# Designing a minibinder for a carbohydrate-binding protein

The target is a carbohydrate-binding protein from Gammaproteobacteria.

Target sequence: MQKRIIGDSRPNKASSMTEPLNLEALADVEVSSEAKEHAIEAALLPGFSGGWRAGIPGPQVIRLLFKQAQPVQCIQLDFLESAIARTQEYILRISADSGQSFREIVRQQWNFNPQGCTAESEQHVVDLPAVSIIELHITPDINNSSAFASLETMRVF

Starting minibinder: MIEILDIYPIEKSRLSLAVIFRYKGSTYIFAVNPHGNYQLELADISIEEAKSVLKEAVKDKETKEKFKKKAPKELEELKKILESQ

Computed backbone of the complex, before any changes:
């Protein structure tokens, strides 16, 4: 069963998923940093494992720039952190006008703990016909500027 | 100024409670769980503004009665998050 946190309209999401957009073909990516052997492609493309990891500590930005504006129904984000306790915050925002303005879709704060929650997975509704940019801003730990960000999966539908 | 539209516990989810509210002409969803995790959907306002207006709203008697009917165990957990940073 898929969970959805709803707004003014309540789409039926009771188990249906479409095939994700082919980001390799459709988008360019900008990323603030990446660790060797944990490049951004590992979070964005099928056929990779281990996800993306930041190359420097602190806040990170991942930006998808569509070569041509795309219809976007939702964005799936998966995070794993089983080694340390940290409080992650992220902002997901989009532009329909090539970066002239942005709309924030969601802001989230999540506590990871090796003895508690080690995974977070969310699907965020967008439902826009012409998205040109998707940005994910990650603060890996709001309490410790030395933490490194990571992202297991980002899929766009 | 703020109108609580719905309050519901979320089953089989990492988030356990959702509050749907209208404020300044827009509708928002604030969702939380007992471990201090939260998110705000349709984020035309900051988390801090959302927490501030919700903090005042949960003092209202009518809102407390809605919690008793729909999510009686979760009001205190929401209040803790609203008082945090």
């Amino acid at each position: 069963m898929q969970k959805r946190i709803i707004g003014d309209s309540r789409p039926n999401k009771a188990s249906s998923m479409t095939e994700p957009l082919n980001l390799e073909a459709l988008a360019d990516v900008e990323v603030s940093s990446e660790a060797k052997e944990h490049a951004i492609e590992a979070a964005l493309l099928p056929g990779f494992s281990g996800g993306w990891r930041a190359g420097i500590p602190g806040p990170q930005v991942i930006r998808l720039l569509f070569k041509q504006a795309q219809p976007v129904q939702c964005i799936q984000l998966d995070f794993l952190e089983s080694a340390i306790a940290r409080t992650q915050e992220y902002i997901l925002r989009i532009s329909a006008d090539s970066g002239q303005s942005f709309r924030e879709i969601v802001r989230q704060q999540w506590n990871f703990n090796p003895q508690g929650c080690t995974a977070e997975s969310e699907q965020h509704v967008v439902d826009l016909p012409a998205v040109s940019i998707i940005e994910l801003h990650i603060t890996p730990d709001i309490n410790n500027s030395s933490a490194f960000a990571s992202l297991e999966t980002m899929r766009v539908f | 100024m703020i109108e609580i539209l719905d309050i519901y516990p979320i089953e089989k989810s990492r988030l356990s409670l959702a509050v749907i509210f209208r404020y300044k002409g827009s509708t928002y969803i604030f969702a939380v769980n007992p471990h201090g995790n939260y998110q705000l959907e349709l984020a035309d306002i900051s988390i801090e503004e959302a927490k501030s207006v919700l903090k005042e709203a949960v003092k209202d008697k009518e809102t407390k009665e809605k919690f008793k009917k729909k999510a009686p165990k979760e009001l205190e957990e929401l209040k803790k998050i609203l008082e945090s940073q």

All structures and binding effects here come from computation, not measurement.

1. What does N37V do to the starting design? It brings a large predicted loss. The binder's strand residue Asn37 rests against target Trp110 and hydrogen-bonds to target Asn111, including its backbone. Valine has no polar group to offer, which may explain why the variant cannot be placed reliably.

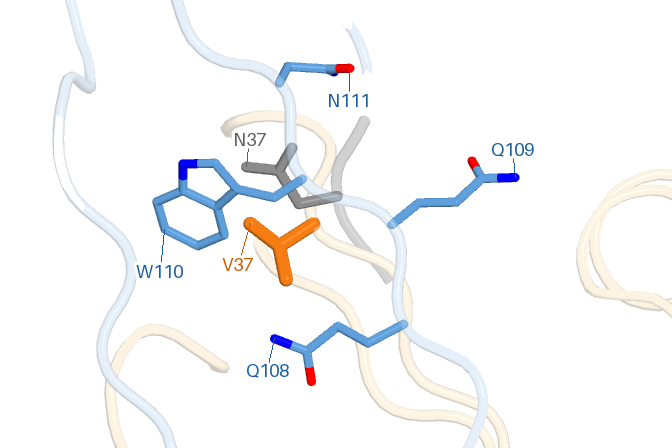
N37V near target Gln109, Trp110 and Asn111, with the old side chain gray, the new one orange and target residues blue. These views use one predicted model apiece and draw its polar contacts as dashes; the text goes by what most predictions agree on, which may be fewer bonds.

2. How does L42P+Q85L fare? The predicted gain is large, making this the current lead. The binder's loop gives up a backbone hydrogen bond from Leu42 to target Ile105, which Pro42 only grazes. The binder shifts, and its Ala43 now pairs backbones with target Glu104. Position 85 has no steady contact either way, so proline reshaping the loop is a plausible cause, though neither substitution is tested alone.

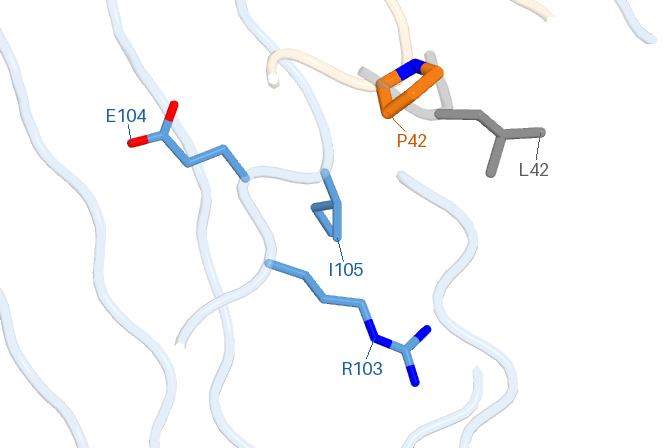
L42P beside target Arg103, Glu104 and Ile105.

3. What comes of R14Q? A predicted gain, and it joins the current lead. In a binder loop, Arg14 lies against target Trp110 and Cys117. Gln14 keeps the tryptophan contact and hydrogen-bonds to the backbone of target Ala119. A shorter, neutral amide seems to suit this mix of aromatic ring and exposed backbone.

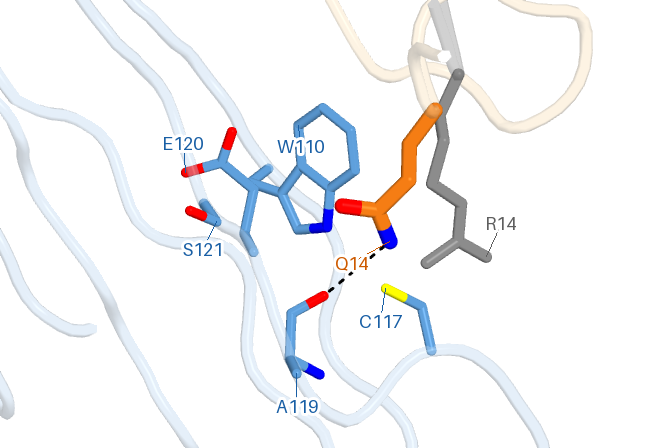
R14Q among target Trp110, Cys117, Ala119 and Ser121.

4. What about A31Y+V32A+Q39E? Together they give a predicted gain and are carried forward. On the binder's strands, Tyr31 reaches target Lys13, which alanine did not, while position 32 still has no steady contact. Glu39 keeps glutamine's contacts with target Val106 and Gln108 and adds a salt bridge to Lys13, though it sits near the negative target Glu122. Engaging the lysine probably helps, but the credit cannot be divided.

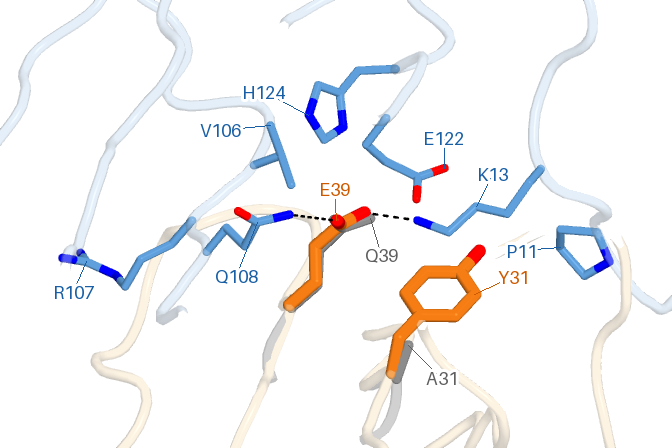
Q39E and A31Y with target Lys13, Val106, Gln108 and Glu122.

5. How does S13L+E41D compare with the current lead? It shows a large predicted loss. The binder's Ser13 hydrogen-bonds to target Glu122, whereas leucine can only lean against it. On the binder's strand, Glu41 rests on target Val106, which the shorter aspartate hardly reaches. Either change could be costly, and binder Tyr31 also loses target Lys13.

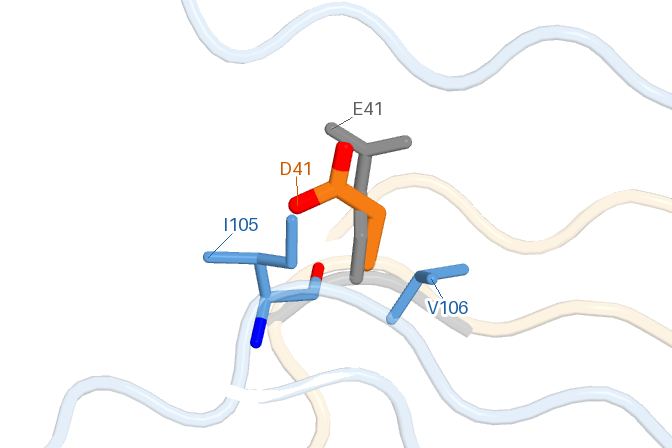
E41D beside target Ile105 and Val106.

6. What happens with N37Y+Y38Q+A43M? The result is a large predicted loss, with no dependable placement. In the current lead, binder Asn37 meets target Trp110 and Asn111, Tyr38 pairs with target Gln109, and Ala43 nestles against target Glu104, Val106 and Arg107. Larger side chains at 37 or 43 might crowd these sites, but this trial cannot single out a cause.

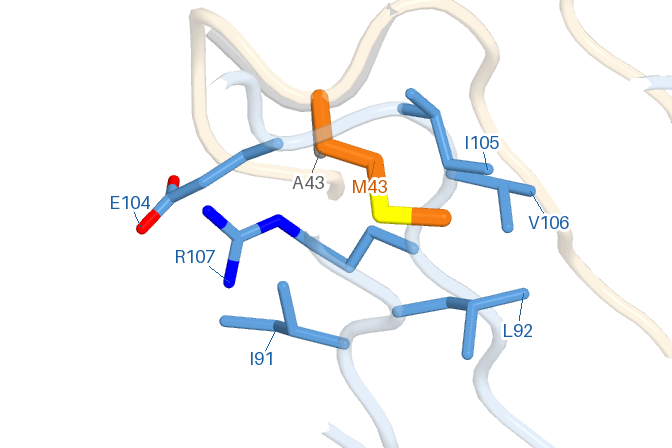
A43M, laid onto the earlier design's pose, near target Glu104, Val106 and Arg107.

7. And N37Y alone? This too is a large predicted loss, again without a reliable pose, so it could account for the previous result. Tyrosine probably cannot reproduce the binder asparagine's hydrogen bond to the backbone of target Asn111 while fitting beside Trp110.

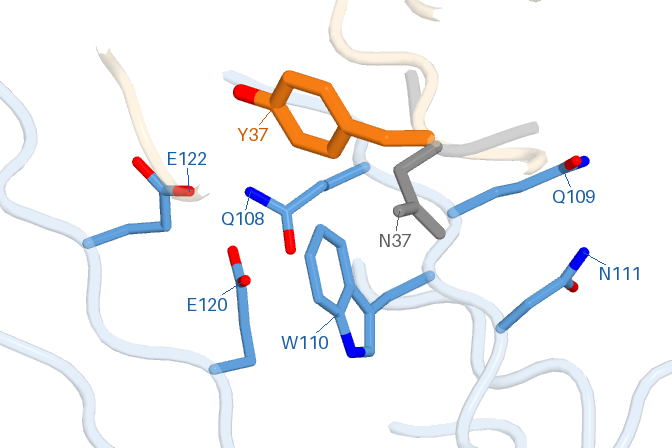
N37Y near target Gln109, Trp110 and Asn111.

8. What is the effect of L15T? A large loss is predicted. The binder's loop residue Leu15 lies against target Trp110, while the smaller, more polar threonine makes no lasting contact, suggesting that the ring needs hydrophobic cover. Farther away, binder Asp6 loses its salt bridge to target Arg10, and binder Tyr8 lets go of Arg10 and Pro11.

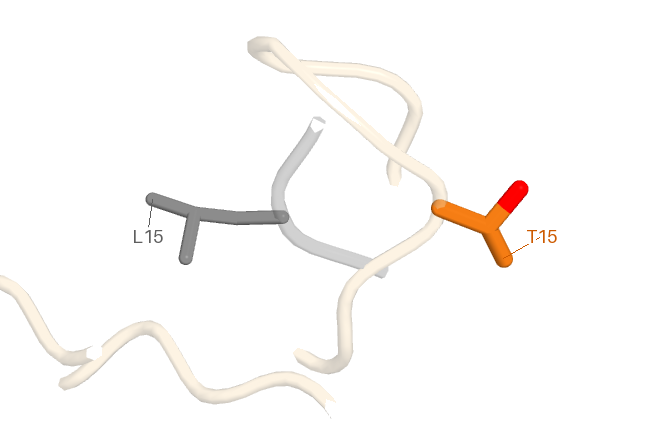
L15T, with the old binder laid onto the new pose and no target residue close enough to be drawn.

9. Where does Y31D+L40F lead? To a large predicted loss. Binder position 31 trades tyrosine's contact with target Lys13 for a salt bridge to target Arg10, while Phe40 keeps leucine's backbone pairing with target Arg107. The binder shifts, and its Asp6 loses Arg10. The new bridge may merely replace an old one, though the bulkier phenylalanine could also be responsible.

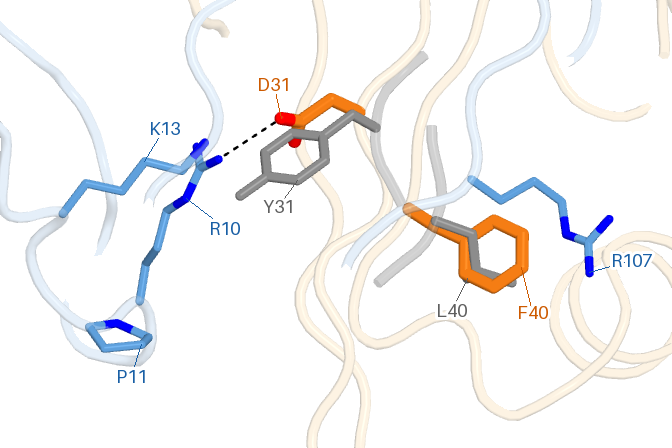
L40F and Y31D with target Arg10, Lys13 and Arg107.

10. What does Q14R+D44T+I45L bring? A predicted loss. Binder Arg14 touches target Trp110 and Cys117 but lacks glutamine's hydrogen bonds to the backbone of target Ala119 and Ser121. In another binder loop, position 44 still only brushes target Glu104, and position 45 keeps its backbone bond to target Arg107. Given trial 3, arginine is the likeliest cause.

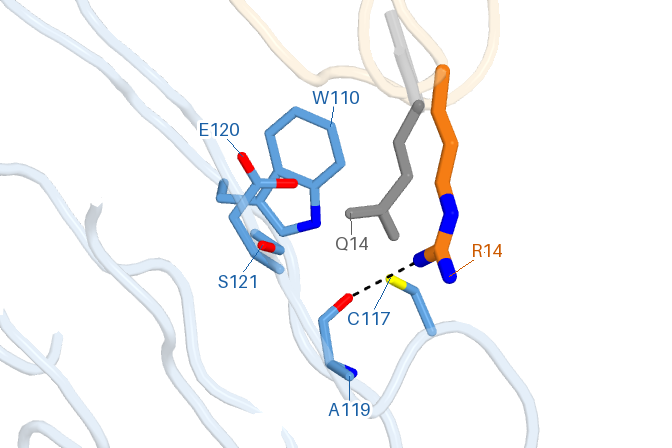
Q14R among target Trp110, Cys117, Ala119 and Ser121.

11. What does E48G do? Predicted binding is essentially unchanged, and the current lead stays. Glu48, on the binder's helix, only skims target Gln109, and glycine has no steady contact, so there seems little to lose.

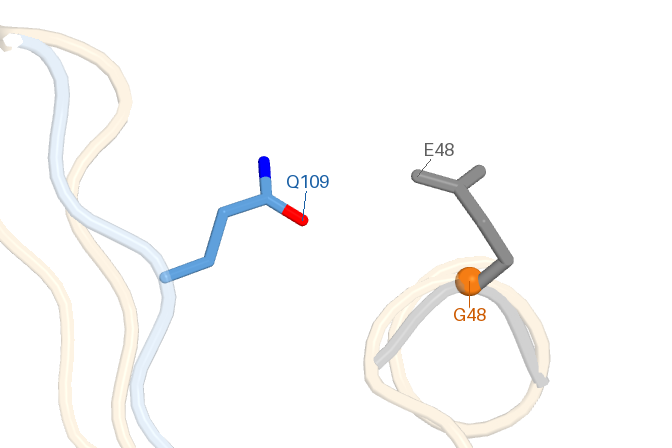
E48G near target Gln109.

12. How does Y8L+E41I+A43P turn out? It comes out as a predicted loss. The binder's strand residue Tyr8 lies along target Arg10 and hydrogen-bonds to the backbone of Pro11, while leucine just grazes Pro11. Binder Ile41 maintains the contact with target Val106. Binder Pro43 still fits against the target strand but, lacking an amide hydrogen, loses alanine's backbone pairing with Glu104. The missing hydrogen bonds may explain the result.

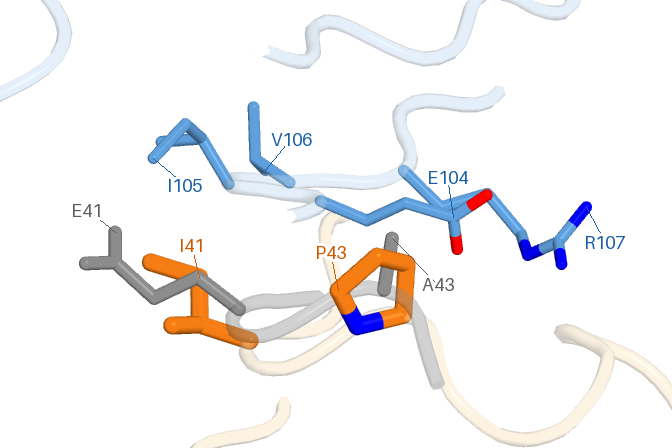
A43P and E41I along target Glu104, Ile105, Val106 and Arg107.

13. What follows from E39L+A43K+I45K? The predicted loss is large, and the binder finds no trustworthy pose. Leucine cannot make binder Glu39's salt bridge to target Lys13 or its hydrogen bond to Gln108. The lysines replace binder loop residues whose backbones bond to target Arg107, so they may also be repelled by its positive charge.

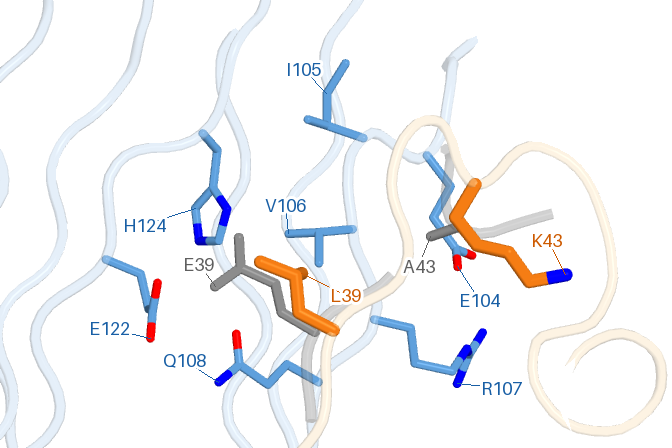
E39L and A43K near target Glu104, Val106, Arg107 and Gln108.

14. What about Q14R+N37W? Here a large loss is predicted, and the placement is uncertain. Both substitutions remove binder amides that flank target Trp110 and hydrogen-bond to nearby target backbone. This fits the earlier results at both positions, although tryptophan's own effect is not isolated.

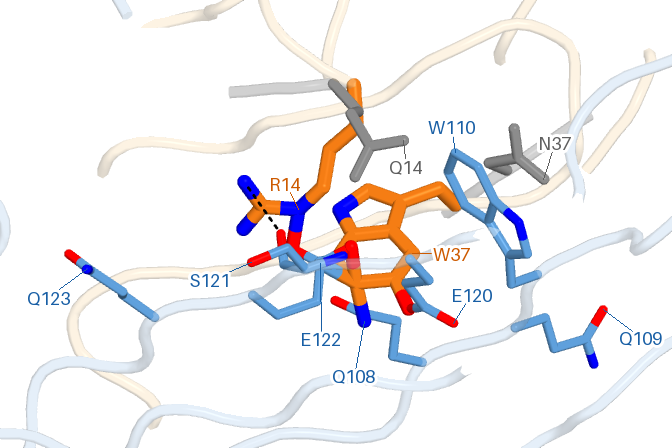
Q14R and N37W around target Gln109, Trp110, Glu120 and Ser121.

15. How does Q14G+L40F do? It produces a large predicted loss. Without a side chain, binder position 14 scarcely touches target Trp110 and gives up its hydrogen bonds to target Ala119 and Ser121. Binder Phe40 retains the backbone pairing with target Arg107, but the pose moves, as in trial 9, so either substitution may contribute.

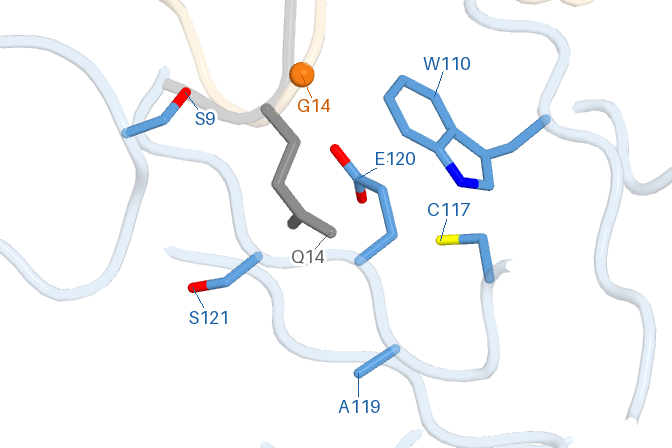
Q14G near target Trp110, Ala119 and Ser121.

16. What does N37S change? It causes a large predicted loss. Binder Ser37 hydrogen-bonds to target Asn111, but asparagine's bond to that residue's backbone and its contact with Trp110 are gone. The binder shifts and its Asp6 and Tyr8 release target Arg10. Polarity alone seems insufficient without asparagine's length and shape.

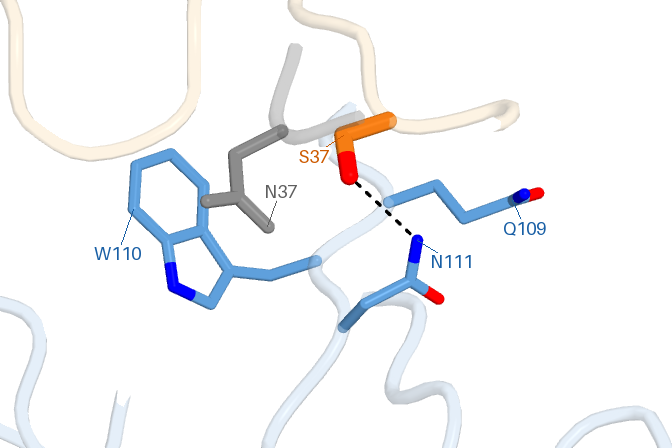
N37S beside target Gln109, Trp110 and Asn111.

17. What is the result of E48R? There is no appreciable predicted change, so it is not kept. The binder's arginine makes no steady contact where glutamate brushed target Gln109. As with glycine, this suggests the helix position matters little to the interface.

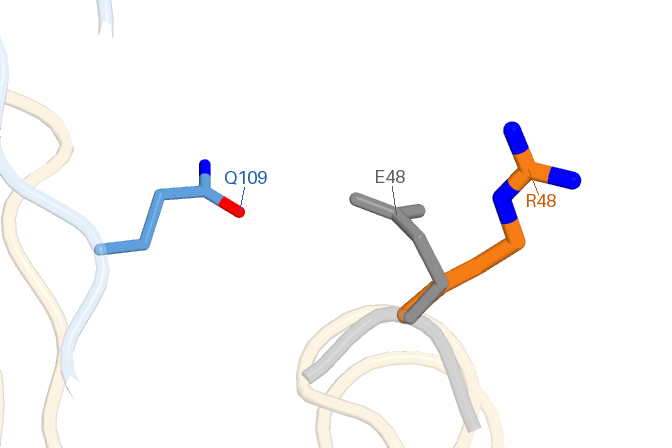
E48R near target Gln109.

The best design overall is the one from trial 4, carrying R14Q+A31Y+V32A+Q39E+L42P+Q85L. It shows a large predicted gain over the start, and its interface is modelled with confidence.

Final sequence: MIEILDIYPIEKSQLSLAVIFRYKGSTYIFYANPHGNYELEPADISIEEAKSVLKEAVKDKETKEKFKKKAPKELEELKKILESL

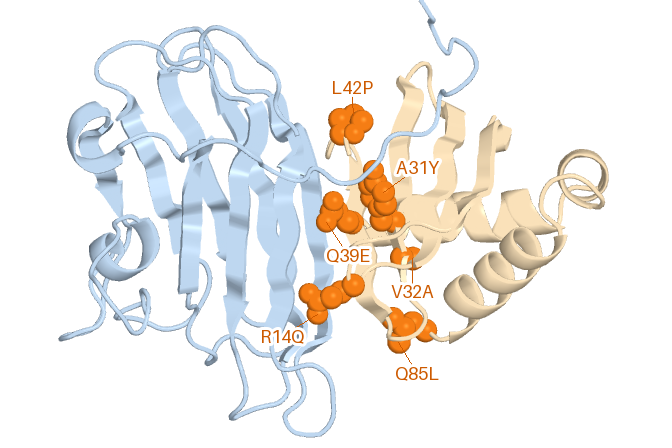
The final complex, with the target pale blue, the binder pale orange and side chains that differ from the start as orange spheres.

The predictions favor a binder that pairs its backbone with the target strand from Glu104 to Asn111, through binder positions 38, 40 and 43, and surrounds target Trp110. The clearest preferences lie around that ring: asparagine at binder position 37, a hydrophobic leucine at 15, and glutamine at 14 to reach the backbone of target Ala119 and Ser121.

Support for the rest comes from combined substitutions. The favored binder meets target Lys13 with Tyr31 and acidic Glu39, holds target Arg10 and Pro11 with Asp6 and Tyr8, and offers Ser13's hydroxyl to target Glu122. Its Glu41 is long enough to reach target Val106, followed by Pro42 and a small Ala43 with its backbone amide free to bond. Binder position 48 appears tolerant.

The predictions argue against valine, serine or aromatic rings at binder position 37, threonine at 15 and arginine at 14. More tentatively, they discourage glycine at 14, phenylalanine at 40, proline or long side chains at 43, and lysines near target Arg107.